The starting design was an antibody Fv directed against a phage integrase central domain-containing protein from Hyphomicrobiales. All structures and binding changes described here were computed from predicted interfaces, not measured.

Target sequence: MQAYRKVTREGGDPLATPREARRIVPTFRVAAEIVHAEHEISWKNPKHAKQWITTLTQYAYPVIGDYRVNAIATSDVLRVLSPIWLTKPENAIRVRQRISTVMDWAKAAGYRSEHNPVEGVTRGLPKQTDTDQHHAAVPLQ

Starting design: VH: EVQLVQSGAEVKKPGSSVKVSCKASGYYFTDYEIHWVRQAPGQGLEWIGEIVPNNGDTKYNQKFKDRATLTVDKSTSTAYMELSSLRSEDTAVYYCARMFIARGIIHNPVWGQGTLVTVSS VL: DIQMTQSPSSVSASVGDRVTITCKASQSISNYLAWYQQKPGKSPKLLIYKASTLQSGVPSRFSDSGSGTDFTLTISSLQPEDFATYFCQQFYGDALTFGGGTKVEIK

The predicted pose of the binder on its target:
Amino acid sequence: MQAYRKVTREGGDPLATPREARRIVPTFRVAAEIVHAEHEISWKNPKHAKQWITTLTQYAYPVIGDYRVNAIATSDVLRVLSPIWLTKPENAIRVRQRISTVMDWAKAAGYRSEHNPVEGVTRGLPKQTDTDQHHAAVPLQ
Amino acid sequence: EVQLVQSGAEVKKPGSSVKVSCKASGYYFTDYEIHWVRQAPGQGLEWIGEIVPNNGDTKYNQKFKDRATLTVDKSTSTAYMELSSLRSEDTAVYYCARMFIARGIIHNPVWGQGTLVTVSS
Amino acid sequence: DIQMTQSPSSVSASVGDRVTITCKASQSISNYLAWYQQKPGKSPKLLIYKASTLQSGVPSRFSDSGSGTDFTLTISSLQPEDFATYFCQQFYGDALTFGGGTKVEIK
């Protein structure tokens, strides 16, 4: 009887090295810091750059900051967004977008194979007010 | 600001031990690996080992595995490197560095200022 | 452990010169190689990793090439601020290892 070998990790994946065989996928917090650093150079507004990471720190990190990016489910994103979805709708929209950006990066970088967990999350959330819809042409670009 | 601040220079006799500290600030200490690297005067860089602070997992350069011990204190966000049975050839600047190395990428490296350890009779 | 052999140990060059530094690994490391710059009294600074990915803020005059065992760092037109020692590092194996270094001196 012959044990199964992980040939695909050693021979078929050039990013799977001896050191990586035992390495944990980054946490959401680490992934967010990496994405922030990559985008910070291109941002013209320093206040926006600071708000980007500060908002994730305040709302996302308490719930998912320690989670590995391959293990974050849509239900986890719901737990981040539910408390602020109606009470702080502008922050909630920004947090959702930033989580989505980090999770897209995680998939593109090969740390996650599943779809972005932000997909379809609004199905589990109440509809926001029409006032936010009337402002959509100006602030969200 | 992310910083790694190391303990001060040390003078040691052959056969003794040294313990260098590396205090981290400005980030979540358990998020990144801590690596230890030394540089003898006029020489190249030599990797001693690494530690994963959240679970204490270590890897060592085979040259050092019998003499080097890497530890962390999560409550003070401090990493330690202890080197025993010191010899004159252990005279070097000892660096700590945080990194996240995975899938062919070296993420967000930050280095400490270095600690000179001098081993003389 | 994977040994890295770096050459030359030093080079003296003029501003505007092309400088080439080589590293050879004792076994294949695919493209898992990084280059560092170190100025006197300072900690090393990462320049390039994974053969050809420049760190943000690194001038385009720095480039690298190679895969497997043979790697090259090139400075296409040497500038005064490029006076430093350069190291290669493999990050393929469990143990990280560095080349012996190349001191680049401006004439």

Residues are numbered sequentially along each chain, not by an antibody scheme. Heavy-chain CDR-H3 lay across a largely hydrophobic target surface comprising Pro26, Val30, Ile34, Trp105 and Tyr111. Around it, heavy-chain Asp31, Glu33 and Glu50 formed salt bridges with target Arg29, Arg23 and Arg19, respectively, while the light chain met the target between Thr17 and Arg22.

## Round 1

The binder was modified through heavy-chain Tyr28Trp and Lys59Asp, and its predicted affinity held steady. Trp28 kept the contact with target Arg29 and also reached Tyr61, while Asp59 replaced a like-charge pairing with a salt bridge to target Arg22. A lost hydrogen bond between heavy-chain Ala102 and target Tyr111 may have offset these gains. The starting design remained the baseline, which only an improvement could replace.

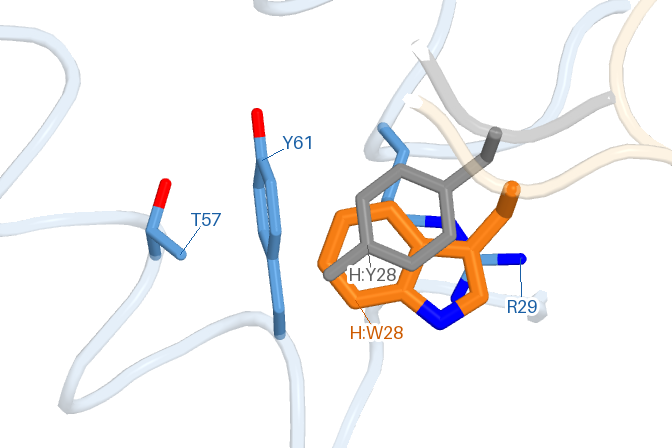
Heavy-chain Tyr28Trp near target Arg29 and Tyr61, with the old side chain gray, the new one orange and target residues blue. The close-ups each come from a single predicted structure, whose polar contacts are dashed; the discussion ignores those that don't recur across predictions.

## Round 2

Heavy-chain Tyr28Gln with light-chain Tyr92Thr kept computed affinity at baseline. Gln28 still rested against target Arg29, but the small Thr92 gave up the tyrosine's packing against target Thr17 and Pro18. Neither ring appeared indispensable in this combination.

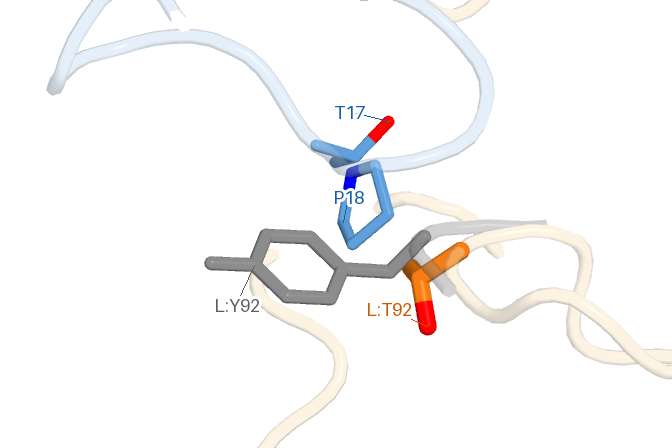
Light-chain Tyr92Thr beside target Thr17 and Pro18.

## Round 3

For heavy-chain Asp31Met and Glu33Tyr, the prediction was much worse binding. The substitutions removed the carboxylates that had paired with target Arg29 and Arg23. Lost charge complementarity is a plausible cause, although the variant could not be placed reliably on the target.

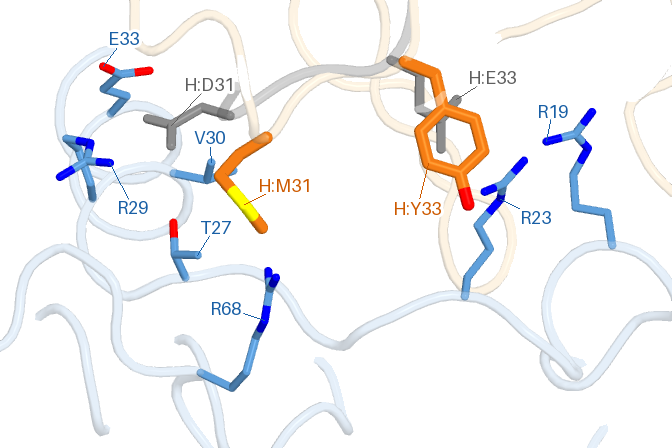
Heavy-chain Asp31Met and Glu33Tyr, laid onto the earlier pose, near target Arg23 and Arg29.

## Round 4

When the binder took on light-chain Ser56Thr, its modelled engagement was preserved. Ser56 had only grazed target Ile41, and threonine made no consistent contact, as befits a peripheral position. Serine was kept.

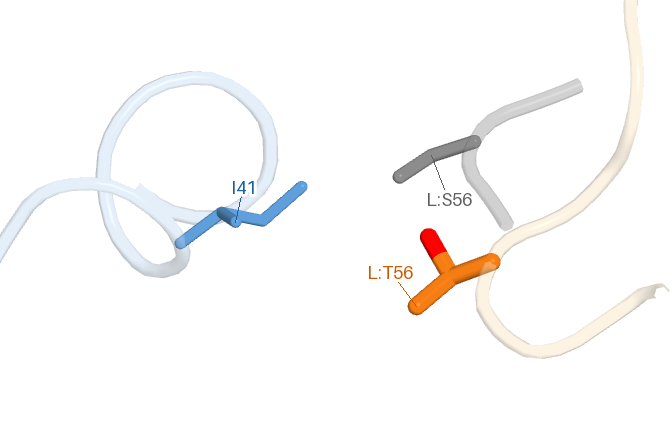
Light-chain Ser56Thr near target Ile41.

## Round 5

For the variant with heavy-chain Asp31Arg and light-chain Tyr92Ile, predicted affinity declined sharply. No dependable pose emerged, but arginine put a positive charge where aspartate had paired with target Arg29, suggesting repulsion. Loss of the light-chain ring from target Thr17 and Pro18 may also have contributed.

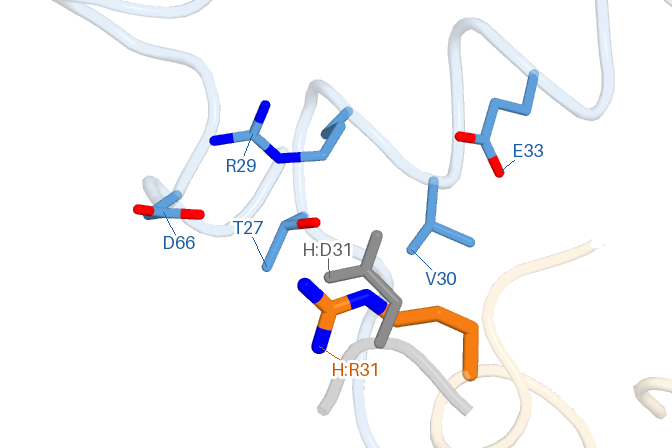
Heavy-chain Asp31Arg near target Thr27, Arg29 and Val30.

## Round 6

With heavy-chain Phe100Leu and light-chain Tyr92Trp, the binder's computed hold was weaker. Trp92 retained the contacts with target Thr17 and Pro18, whereas Leu100 kept target Pro26 but lost Val30. Reduced hydrophobic coverage was the likelier cause, though neither substitution was tested alone.

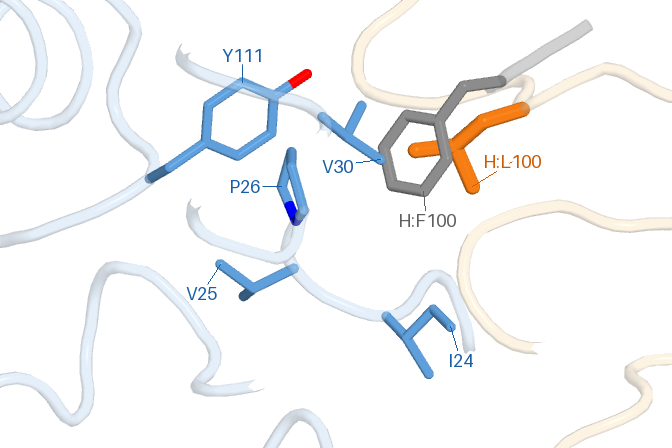
Heavy-chain Phe100Leu beside target Pro26 and Val30.

## Round 7

Heavy-chain Tyr28Asp and His107Met were introduced together, and predicted affinity fell steeply. Tyr28 had lain against target Arg29, while His107 had touched target Ile34 and Trp105 and hydrogen-bonded to Tyr111. Methionine is poorly suited to that polar role, but the uncertain pose left the cause unresolved.

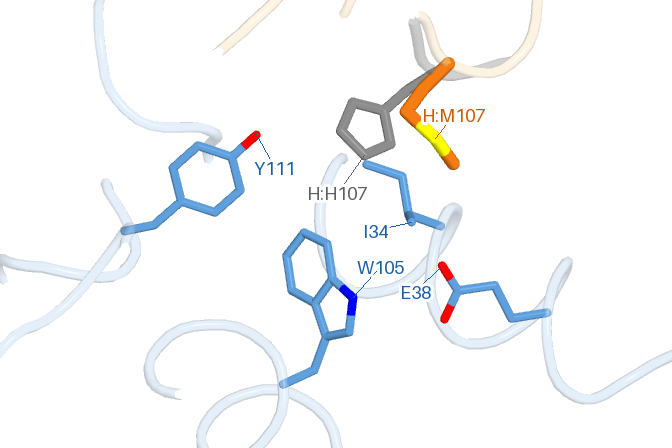
Heavy-chain His107Met, laid onto the earlier pose, near target Ile34, Trp105 and Tyr111.

## Round 8

Relative to the baseline, heavy-chain Phe100Val and Ala102Met left modelled affinity about level. In a shifted pose, Val100 largely withdrew from the target, while Met102 met target Pro26 instead of Tyr111. The longer methionine may have covered some of the surface vacated by phenylalanine.

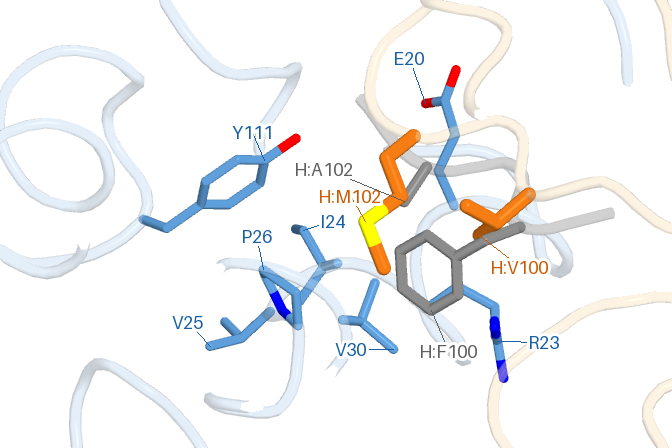
Heavy-chain Phe100Val and Ala102Met near target Pro26, Val30 and Tyr111.

## Round 9

Light-chain Ser56Asp and Gly93Asp brought, in short, no expected change in binding. Asp56 only brushed target Ala37 and Glu38, and Asp93 kept the backbone hydrogen bond to target Arg19. Neither carboxylate formed a salt bridge, and the starting design remained the baseline.

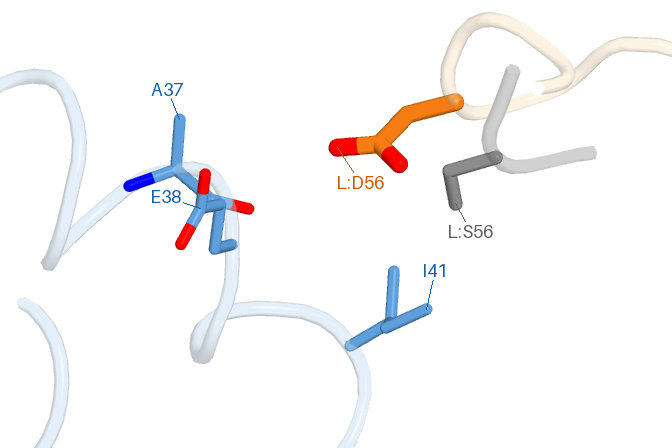
Light-chain Ser56Asp near target Ala37, Glu38 and Ile41.

## Round 10

Once the binder carried heavy-chain Tyr28Ile and light-chain Gly93Ser, its predicted engagement was enhanced. The two positions kept their respective contacts with target Arg29 and Arg19, but the pose moved. Heavy-chain Phe100 gained target Ile34 and Tyr111, and heavy-chain Glu33 exchanged its salt bridge to target Arg23 for packing against Ile24. Broader hydrophobic contact may explain the gain. Both substitutions entered the baseline.

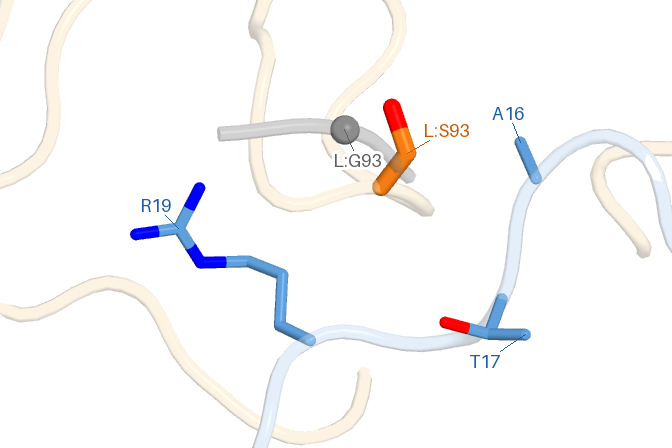
Light-chain Gly93Ser near target Ala16, Thr17 and Arg19.

## Round 11

For heavy-chain Phe100Pro with light-chain Phe91Arg, computed affinity declined greatly. Proline removed a ring that had spanned the hydrophobic patch and could have distorted CDR-H3, while Arg91 introduced positive charge near target Arg19. Either could be responsible, and no reliable pose was available to distinguish them.

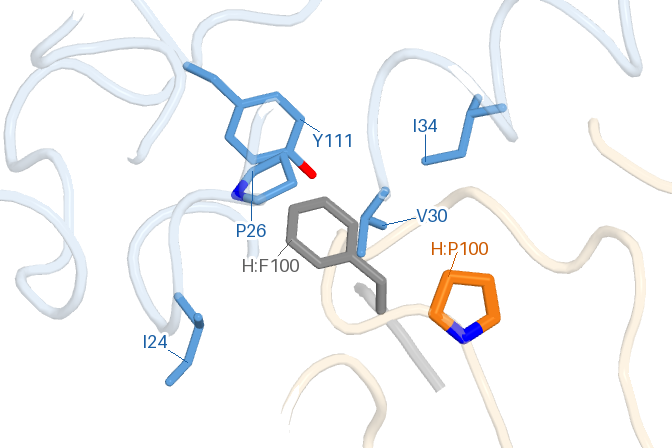
Heavy-chain Phe100Pro among target Ile24, Pro26, Val30, Ile34 and Tyr111.

## Round 12

In the light-chain Asp94Tyr variant, the binder's predicted hold was stronger. Aspartate had touched target Arg19 and bonded to it through the backbone, but formed no salt bridge in this baseline. Tyrosine lay against both target Arg19 and Arg22 and hydrogen-bonded to the latter, consistent with the favorable pairing of aromatic rings and arginine. The pose also shifted, restoring a salt bridge between heavy-chain Arg103 and target Asp13. This variant became the baseline.

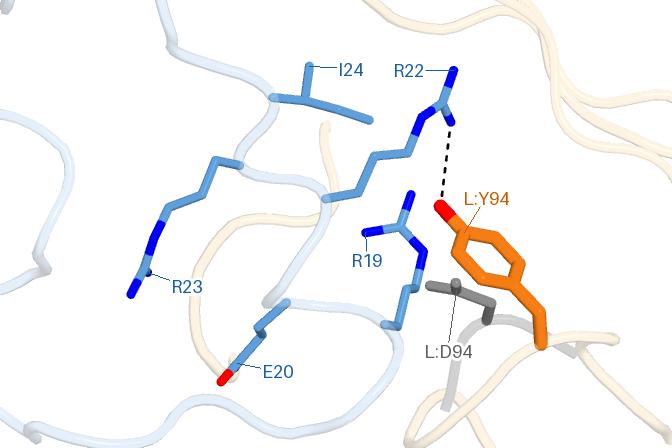
Light-chain Asp94Tyr beside target Arg19 and Arg22.

## Round 13

The binder was altered through heavy-chain Phe100Tyr and light-chain Tyr94Asp, and its modelled affinity dropped sharply. Tyr100 gained a hydrogen bond to the backbone of target Ile24 but lost Val25. Asp94 formed a salt bridge with target Arg19 but lost Arg22. Reversing the previous substitution probably contributed, and a hydroxyl on the hydrophobic patch may have added to the cost.

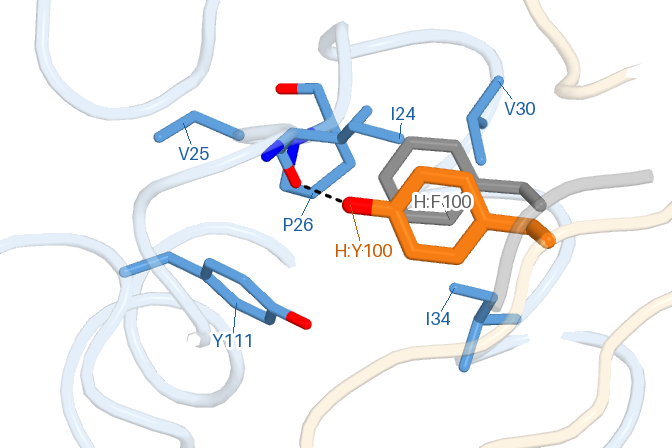
Heavy-chain Phe100Tyr near target Ile24, Val25, Pro26 and Val30.

## Round 14

Against the baseline, heavy-chain Glu33Val and light-chain Tyr94Glu raised predicted affinity. Val33 gave up a salt bridge with target Arg19 but stayed against Ile24, a natural partner for a nonpolar side chain. Glu94 replaced the tyrosine's contacts with a backbone hydrogen bond to target Arg19, and heavy-chain Ile105 reached target Glu38. Removing a charge beside target Ile24 may have helped, although the two effects were not separated. Both substitutions were carried forward.

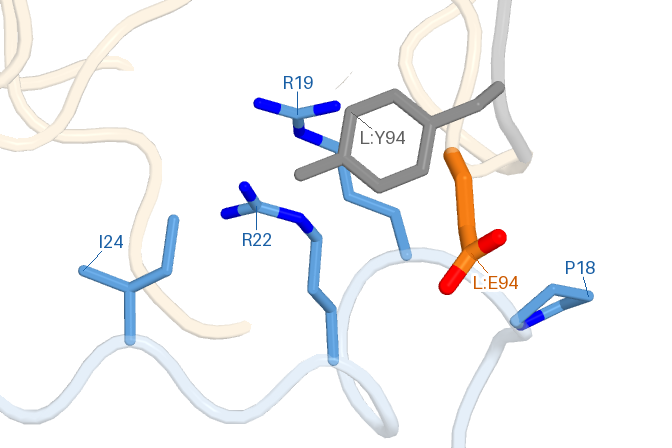
Light-chain Tyr94Glu near target Arg19 and Arg22.

## Round 15

The forecast for heavy-chain Ala102Tyr with light-chain Tyr32His was far poorer binding. His32 retained contacts with target Thr17 and Glu20, while Tyr102 kept target Trp105 and traded Tyr111 for Ile34. The pose shifted, breaking the salt bridge from heavy-chain Asp31 to target Arg29 and the hydrogen bond from heavy-chain Tyr32 to target Glu33. The bulky ring in CDR-H3 may have displaced the binder.

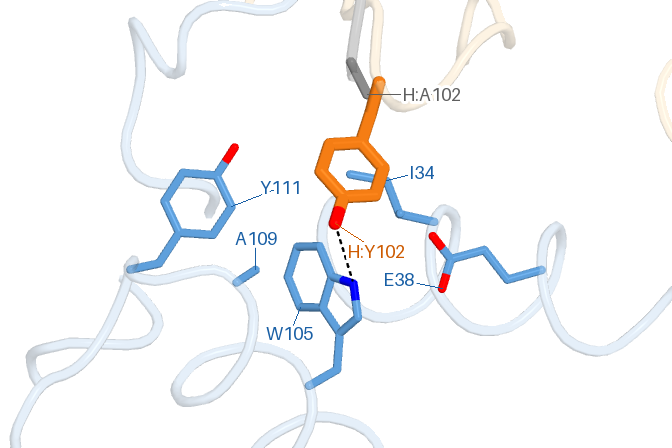
Heavy-chain Ala102Tyr near target Ile34, Trp105 and Tyr111.

## Round 16

When the binder received heavy-chain Glu50Tyr and light-chain Glu94Asp, its computed engagement was impaired. Tyr50 rested on target Ile24 at the expense of salt bridges to Arg19 and Arg22, and Asp94 lost the backbone hydrogen bond to target Arg19. The new packing apparently could not replace these polar anchors.

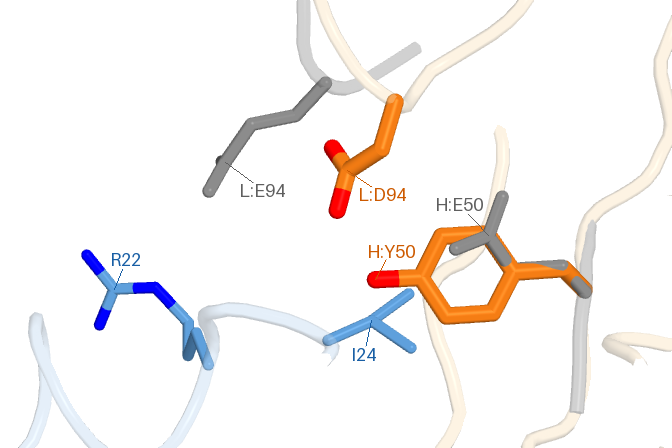
Heavy-chain Glu50Tyr and light-chain Glu94Asp near target Arg22 and Ile24, with the old binder laid onto the new pose.

## Round 17

In the light-chain Ser93Lys variant, the predicted hold was much weaker. Serine had only skimmed target Pro18 and Arg19, and lysine found no stable partner, so local contacts explained little. Repulsion from target Arg19 is possible, since neutral and acidic residues had been tolerated here. Heavy-chain Arg103 also lost its salt bridge to target Asp13.

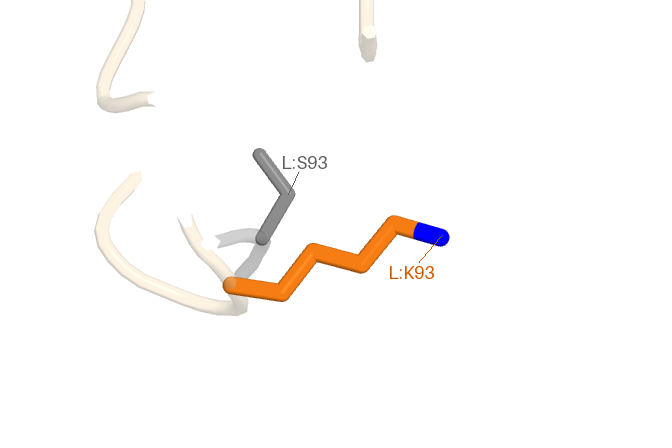
Light-chain Ser93Lys, with the old binder laid onto the new pose and no target residue close enough to draw.

## The final design and the target's preferences

The best design came from round 14 and was predicted to bind far better than the start. It carried heavy-chain Tyr28Ile and Glu33Val with light-chain Gly93Ser and Asp94Glu.

Final design: VH: EVQLVQSGAEVKKPGSSVKVSCKASGYIFTDYVIHWVRQAPGQGLEWIGEIVPNNGDTKYNQKFKDRATLTVDKSTSTAYMELSSLRSEDTAVYYCARMFIARGIIHNPVWGQGTLVTVSS VL: DIQMTQSPSSVSASVGDRVTITCKASQSISNYLAWYQQKPGKSPKLLIYKASTLQSGVPSRFSDSGSGTDFTLTISSLQPEDFATYFCQQFYSEALTFGGGTKVEIK

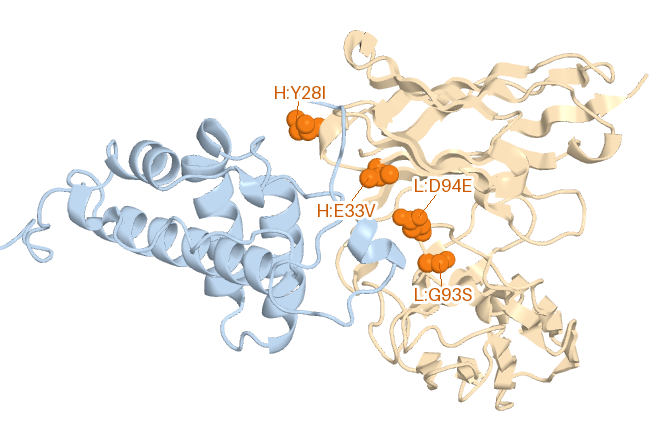
The final complex, with the target pale blue, the binder pale orange and side chains that differ from the start as orange spheres.

The predictions favored a hydrophobic center bordered by complementary charges, although most evidence came from paired substitutions. In the heavy chain, this meant nonpolar Val33 against target Ile24, Phe100 across target Ile24 to Pro26 and Val30, compact Ala102 against target Trp105 and Tyr111, and His107 beside target Glu33 and Ile34. Acidic heavy-chain Asp31 and Glu50 engaged target Arg29, Arg19 and Arg22, while heavy-chain Arg103 paired with target Asp13 and Glu20.

In the light chain, the favored designs had a small residue at position 93 and tyrosine or, alongside heavy-chain Val33, glutamate at 94. Light-chain position 56 mattered little. The predictions argued against adding positive charge near the target's arginines, removing the acids at heavy-chain 31 or 50, or placing proline or tyrosine at heavy-chain 100 or a bulky ring at heavy-chain 102.